Mutating a minibinder against a CarD family transcriptional regulator

The surface this binder covers is a patch of beta strands and neighbouring loops on a CarD family transcriptional regulator from Eubacteriales. It mixes tyrosines and aliphatic side chains with serines, threonines and lysines. The binder is a miniprotein of 66 residues. All structures and binding effects here are computed, and none is measured.

Target sequence, possibly one domain of the protein: MFLVNHYIMYGVVGICRIRSIGNLDGEGLDPAKLYYTLEPLQSNGSTIYTPVENNKVRMRSIISREEAVKLIQEVPQLKPIRILDDKRCEQIYKEALKENDCCELLQLFKYLSDKEYKRSGNNQKLSAMDKKYMDLIKSRLFGELAIVLGIPCEKAESEIVERIEATKVKGK

Starting binder: MSEKLKQEEAVELFKKLAEERGVKFSSAKEVRKALNAALGIDADDTFIAIPREKLLELTEKYLDEQ

Predicted structure:
């Protein structure tokens, strides 16, 4: 079970802080049912009340500092996800953002970065759909790493981008 | 000062904005489910409190994507 003041990843919403555990008052609500009160960090101002016995929205604790350091160090060896059918891209992106697996999100970021690079060589940009999801994936991945490591989001991004770029260094 | 709309207020405003766009709802539960879907929450037993400005932005984006 998750504890008050801990950080969790909450489905598509992303990183949230648990502010309290308690009952909700209201018409039609079971007064004995317990809820987490969640405060999303990347959507400041909103509050989410989700059942403690929630089985509908995927929840997990943020990764450990050790796991975050390892993920960053392993960026060069991590193979991008290969998507053979462009028609399935959006479904794959949506599912990854619900799951919040850091490794999968990083693999998708590498995939989209490579796609963007190749298209820029043809004077083209990512599609509006790919750009939308690349921005969401970046926000989710680097937002979690920033919290875990206690660094600015842009520094988490630069650490990963630099390591991706190093794999593309000329060494023909 | 928290200026967040509580669940009932957020549902009512969301419903009003959606109906202005021609969306019809058959029940209060359907409205709440649609509001949660606009947040990306595929659950009908989750509730929200949200600033009015954020709700307006969220609702407009969601309805534009319908």

In the starting model, a short binder strand pairs with a target strand, Phe47 making backbone hydrogen bonds with target Tyr49, and Ala49 with target Thr47. In the preceding binder loop, Ile41 rests on target Tyr10, Val13 and Ile48, while Asp44 and Asp45 form salt bridges with target Lys56. Each step mutates the running best, initially this design, and is compared with it.

Step 1 checks p.Lys4Phe, p.Asp44Glu and p.Pro51Leu in silico; the set looks like a large downgrade in predicted binding. No reliable complex emerges. In the parent, these binder loop residues hydrogen-bond to target Gly45 and Thr47 (Lys4), pair with target Lys56 (Asp44) and rest on target Gly45 (Pro51). Phenylalanine cannot make lysine's side-chain hydrogen bonds, but no single mutation can be blamed.

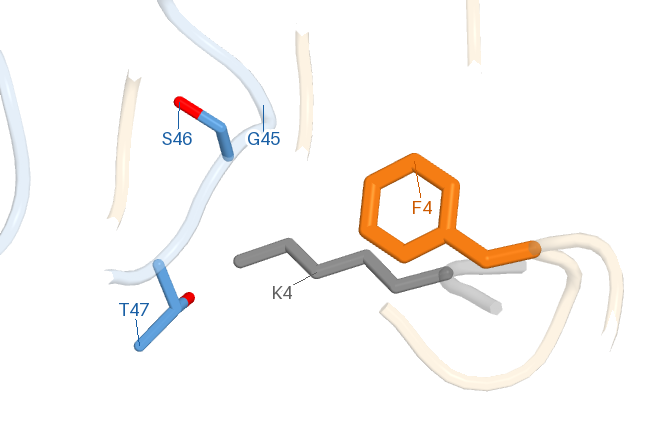
Close-up of p.Lys4Phe laid onto the earlier pose, with the old side chain gray, the new one orange and target Gly45, Ser46 and Thr47 blue. Only one of the repeated predictions is pictured each time, with dashes for its possible hydrogen bonds; the text goes by what most predictions agree on, which may be fewer bonds.

Step 2 introduces p.Asp45Ser; the binder is predicted to bind much as before. This loop position gives up target Pro51 and Lys56 to hydrogen-bond and pack with target Thr50. The pose shifts: binder Asp42 reaches target Tyr10, Pro51 and Asn55, while binder Lys4 loses its hydrogen bonds and Ile41 leaves target Val13. Gains and losses may cancel, and Asp45 stays.

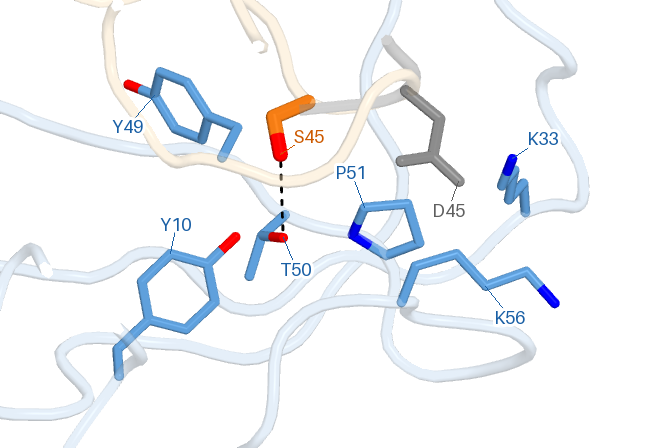
Close-up of p.Asp45Ser with target Tyr10, Lys33, Tyr49, Thr50, Pro51 and Lys56.

Step 3 sets p.Lys4Gln against the running best, and its computed binding is judged far better. Glutamine keeps the hydrogen bonds to target Thr47 and the Gly45 backbone, though not the packing on Gly45. Binder Thr46 stops packing on target Thr50, and binder Glu65 loses a salt bridge with target Lys132. These losses do not explain the gain; perhaps a neutral residue is less costly to shield from water here than lysine. Gln4 is carried forward.

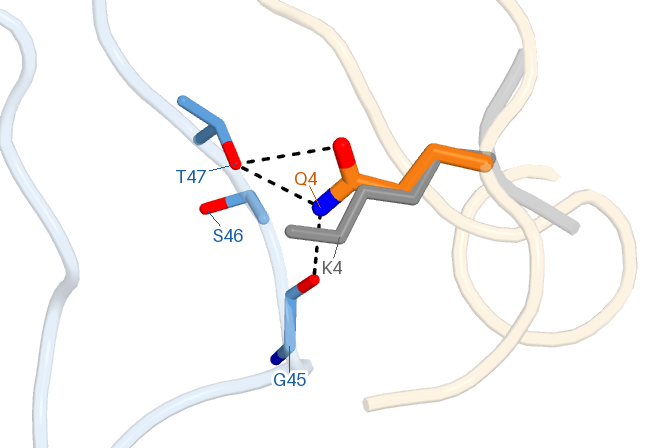
Close-up of p.Lys4Gln with target Gly45, Ser46 and Thr47.

Step 4 checks p.Leu58Thr, which looks like a downgrade in modelled binding. Neither residue, in the binder's third helix, touches the target steadily, and binder Thr46 even regains its packing on target Thr50. The cause may lie in the fold, since threonine suits a helix less well than leucine. Leu58 stays.

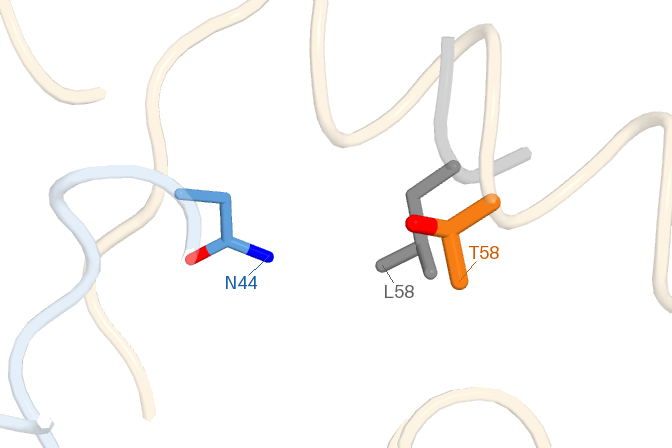
Close-up of p.Leu58Thr with target Asn44.

Step 5 introduces p.Thr46Val; the binder is now expected to bind more readily. In the loop just before the binder strand, a hydrogen bond to target Tyr10 gives way to packing on target Thr50, while binder Ile41 slips off target Ile48. Valine has threonine's shape with a methyl in place of the hydroxyl, so the site seems to prefer a nonpolar group. Val46 joins the running best.

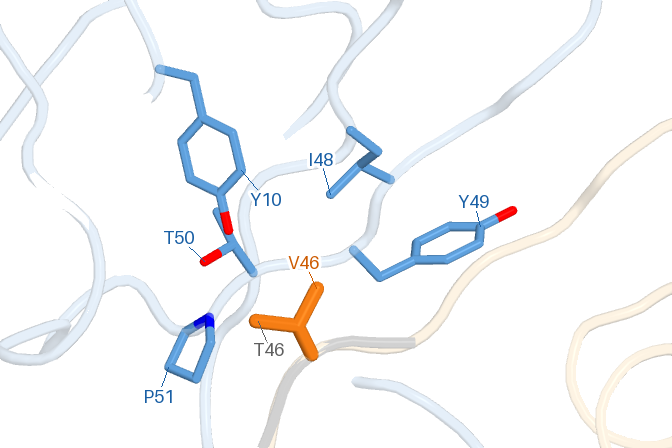
Close-up of p.Thr46Val with target Tyr10, Ile48, Tyr49, Thr50 and Pro51.

Step 6 compares p.Glu8Arg with the running best, and predicted binding is judged about equivalent. In the binder's first helix, glutamate grazes target Gly26 and arginine grazes target Glu27. No salt bridge forms, which may be why reversing the charge matters so little. Glu8 stays.

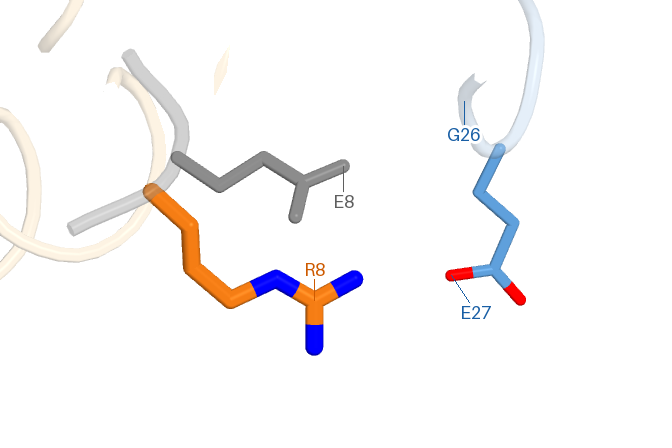
Close-up of p.Glu8Arg with target Gly26 and Glu27.

Step 7 checks p.Asp45Glu, p.Phe47Leu and p.Ile48Val; together they look like a downgrade in computed binding. Glu45 pairs with target Lys33 instead of Lys56, which binder Ala43 and Asp44 also leave. Leu47 retains the strand pairing and target Leu29 and Tyr49, but loses phenylalanine's reach to target Leu24 and Tyr35. Binder position 48 hardly meets the target either way, and binder Ile50 leaves target Ser46. Any of these losses could contribute, and the set is dropped.

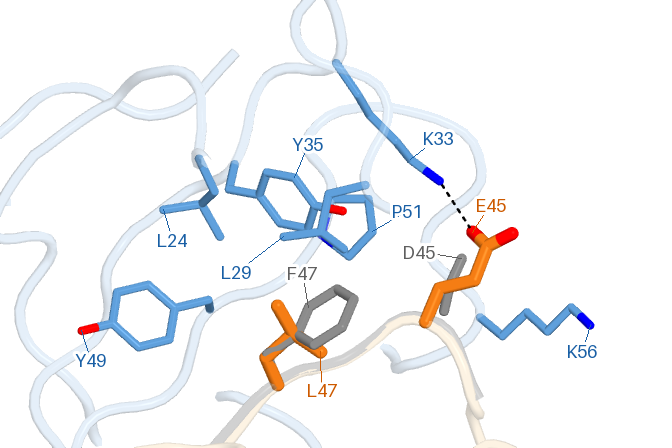
Close-up of p.Phe47Leu and p.Asp45Glu with target Leu24, Leu29, Lys33, Tyr35, Tyr49, Pro51 and Lys56.

Step 8 introduces p.Ile41Ser, p.Asp44Tyr and p.Pro51Tyr; the binder is predicted to bind far less readily. Its placement is too uncertain to read. The mutations remove a hydrophobic side chain from target Tyr10 and Val13, a charge partner from target Lys56 and a rigid proline from beside target Gly45. Their effects cannot be separated, and none is kept.

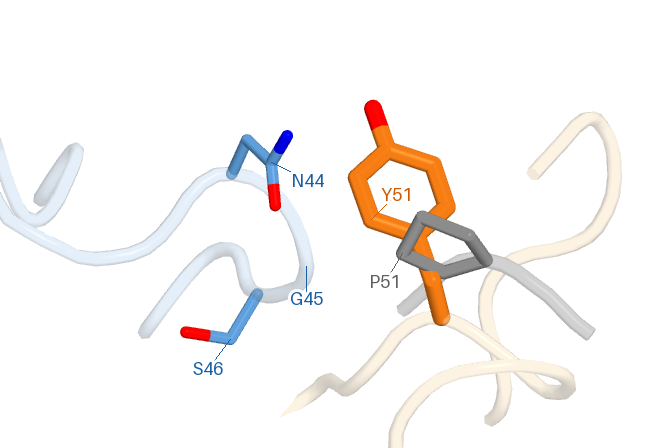
Close-up of p.Pro51Tyr with target Asn44, Gly45 and Ser46.

Step 9 weighs p.Val46Trp against the running best, and its modelled binding is judged far worse. No dependable pose is found. Valine fits against target Thr50 beside the paired strands, where an indole ring is probably too bulky. Val46 stays.

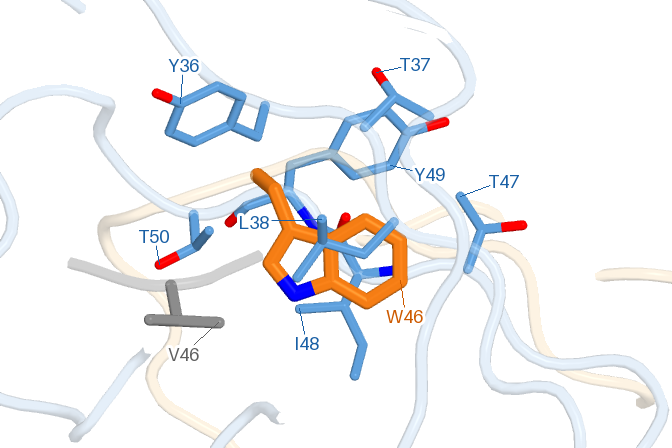
Close-up of p.Val46Trp laid onto the earlier pose, with target Tyr36, Thr37, Leu38, Thr47, Ile48, Tyr49 and Thr50.

Step 10 checks p.Asp45Leu, which looks like a large downgrade in predicted binding. The complex becomes uncertain. Leucine cannot form aspartate's salt bridge with target Lys56, but serine was tolerated without it. The likelier problem is a larger, nonpolar side chain that offers no hydrogen bond in exchange. Asp45 stays.

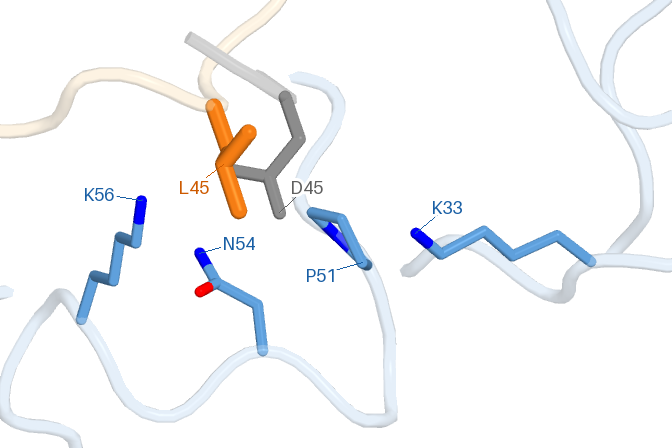
Close-up of p.Asp45Leu with target Lys33, Pro51, Asn54 and Lys56.

Step 11 introduces p.Leu39Tyr, p.Val46Ser and p.Ile48Thr; the binder is expected to bind far less readily. There is no trustworthy pose. In the parent, binder Leu39, in the second helix, only brushes target Val13, and binder Ile48 only brushes the target strand. Losing valine's packing on target Thr50 is a plausible cause, though not an isolated one. The set is dropped.

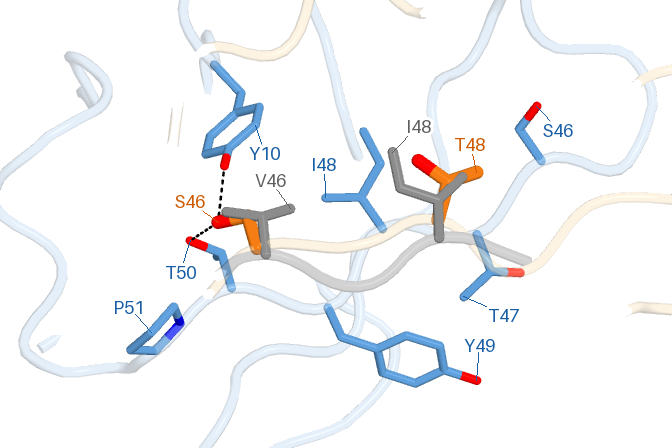
Close-up of p.Val46Ser and p.Ile48Thr with target Tyr10, Ser46, Thr47, Ile48, Tyr49, Thr50 and Pro51.

Step 12 compares p.Glu8Tyr, p.Leu39Phe and p.Pro51Leu with the running best, and computed binding is judged far worse. The model cannot place the binder reliably. Two peripheral helix positions become aromatic, and the proline resting on target Gly45 is lost. Steps 1 and 8 also replace binder Pro51 and fare badly, which suggests, without proving, that its rigidity helps. The running best stands.

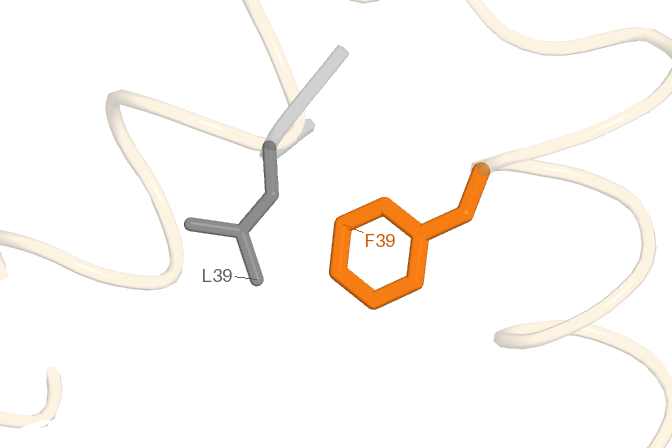
Close-up of p.Leu39Phe laid onto the earlier pose, with no target residue near enough to draw.

Step 13 checks p.Gln4His, which looks like a wash for predicted binding. Histidine only skims target Gly45 and Thr47, without glutamine's hydrogen bonds. Those bonds therefore seem dispensable, and the gain in step 3 may owe more to removing lysine. Gln4 stays.

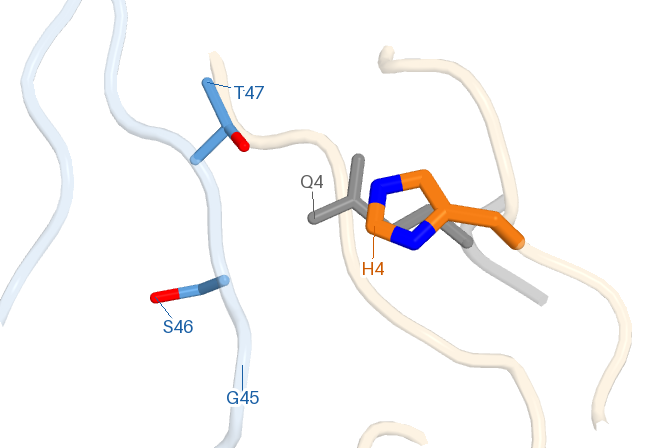
Close-up of p.Gln4His with target Gly45, Ser46 and Thr47.

Step 14 introduces p.Phe47Lys; the binder is modelled as binding less readily. Lysine keeps the backbone pairing and lies along target Leu29 and Tyr49, but like leucine it misses target Leu24 and Tyr35. Binder Ile41 regains target Ile48, yet that does not make up the loss. A broad aromatic ring appears to cover this hydrophobic patch better, and Phe47 stays.

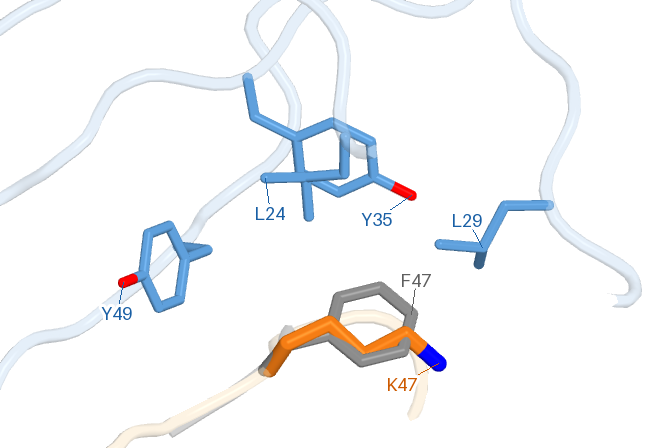
Close-up of p.Phe47Lys with target Leu24, Leu29, Tyr35 and Tyr49.

Step 15 sets p.Val46Ala against the running best, and its predicted binding is judged far worse. Alanine loses the packing on target Thr50 and scarcely reaches target Tyr10 and Tyr49, although binder Ile41 returns to target Ile48. With tryptophan also faring badly, the site seems to need roughly valine's volume. Val46 stays.

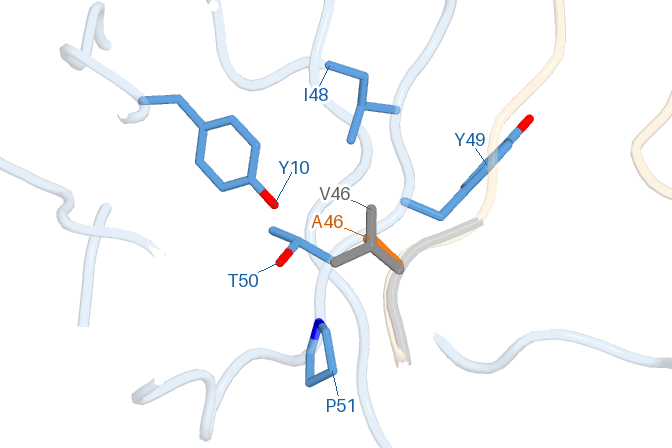
Close-up of p.Val46Ala with target Tyr10, Ile48, Tyr49, Thr50 and Pro51.

Step 16 checks p.Gln4Leu, p.Asp45Asn and p.Ile48Asn; the combination looks like a large downgrade in modelled binding. No convincing complex forms. It removes a polar group near target Gly45 and Thr47, neutralizes a partner of target Lys56 and puts a poor strand former in the binder strand. The individual effects are unknown, and none is kept.

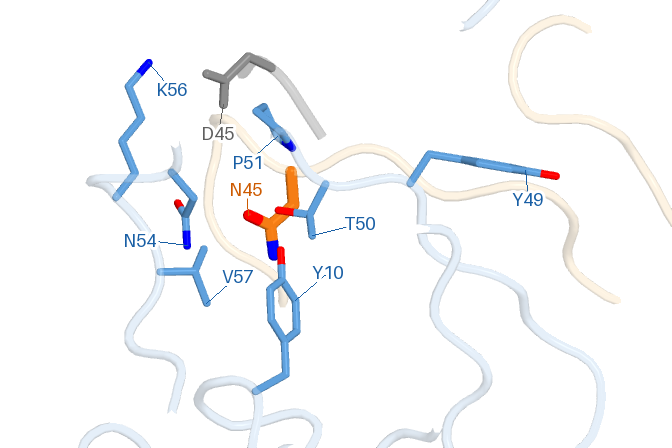
Close-up of p.Asp45Asn laid onto the earlier pose, with target Tyr10, Tyr49, Thr50, Pro51, Asn54, Lys56 and Val57.

Step 17 introduces p.Ile41Leu, p.Phe47Asn and p.Ala49Leu; the binder is predicted to bind far less readily. The pose is unresolved. The mutations reshape the side chain on target Tyr10 and Val13, remove the aromatic ring and add bulk where the binder strand pairs with target Thr47. Losing the ring fits step 14, but all may contribute. The set is dropped.

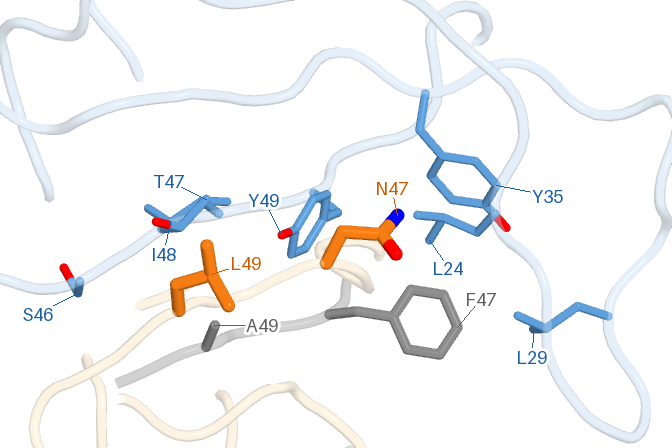
Close-up of p.Phe47Asn and p.Ala49Leu laid onto the earlier pose, with target Leu24, Leu29, Tyr35, Ser46, Thr47, Ile48 and Tyr49.

Step 18 compares p.Gln7Pro, p.Leu39Tyr and p.Lys54Gln with the running best, and computed binding is judged better. Pro7, in the binder's first helix, packs on target Tyr49, where glutamine made no lasting contact. Where leucine only brushed target Val13, Tyr39 packs on target Val13, Ser46 and Ile48 and hydrogen-bonds to target Ser43 and Ser46. Gln54, in the third helix, newly grazes the target loop around Asn44. Binder Ile41 also regains target Ile48, and binder Pro51 adds target Ser46. Tyrosine's ring and hydroxyl plausibly suit this partly polar patch, but the credit cannot be divided, and the same mutation was part of the poor variant in step 11. All three are carried forward.

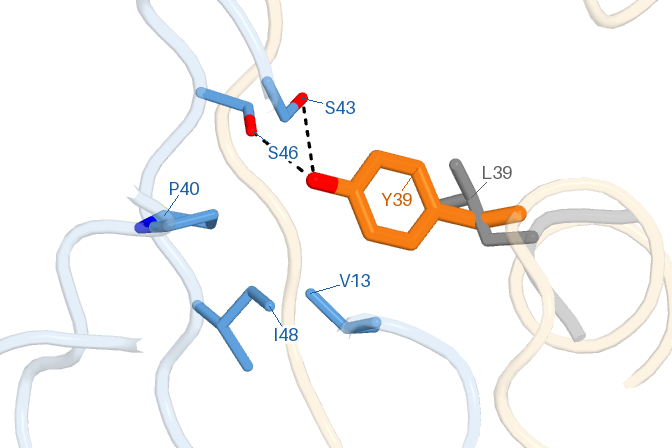
Close-up of p.Leu39Tyr with target Val13, Pro40, Ser43, Ser46 and Ile48.

The best design overall carries p.Lys4Gln, p.Gln7Pro, p.Leu39Tyr, p.Thr46Val and p.Lys54Gln. It is predicted to bind far better than the start, with a confidently modelled interface.

Final binder: MSEQLKPEEAVELFKKLAEERGVKFSSAKEVRKALNAAYGIDADDVFIAIPREQLLELTEKYLDEQ

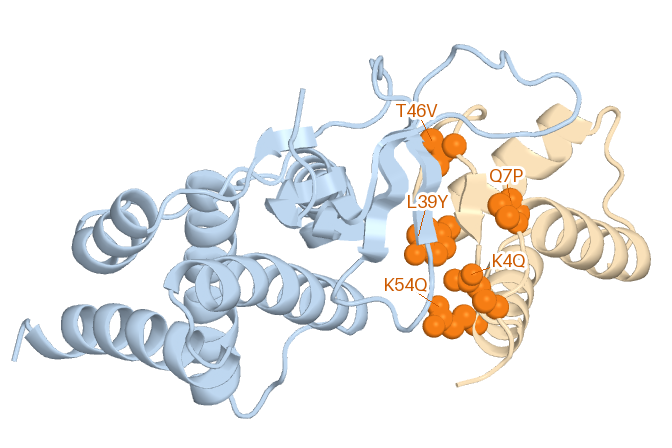
The whole final complex, with the target pale blue, the binder pale orange and side chains that differ from the start as orange spheres.

For this target, the predictions favor a binder strand paired with target Thr47 and Tyr49, with an aromatic ring at binder position 47 covering target Leu24, Leu29, Tyr35 and Tyr49. They favor a compact, branched, nonpolar valine at position 46 against target Thr50. Position 45 does best with aspartate facing target Lys56 or with serine, and position 4 with glutamine or histidine. The favored design also has Ile41 and Tyr39 over target Val13 and Ile48, Pro7 on target Tyr49, Asp44 at target Lys56 and Pro51 on target Gly45, though these were tested only in combinations.

On the binder, the predictions argue against lysine at position 4 or 47, leucine at 45, alanine or tryptophan at 46, and threonine at 58, even though that last position makes no steady contact with the target.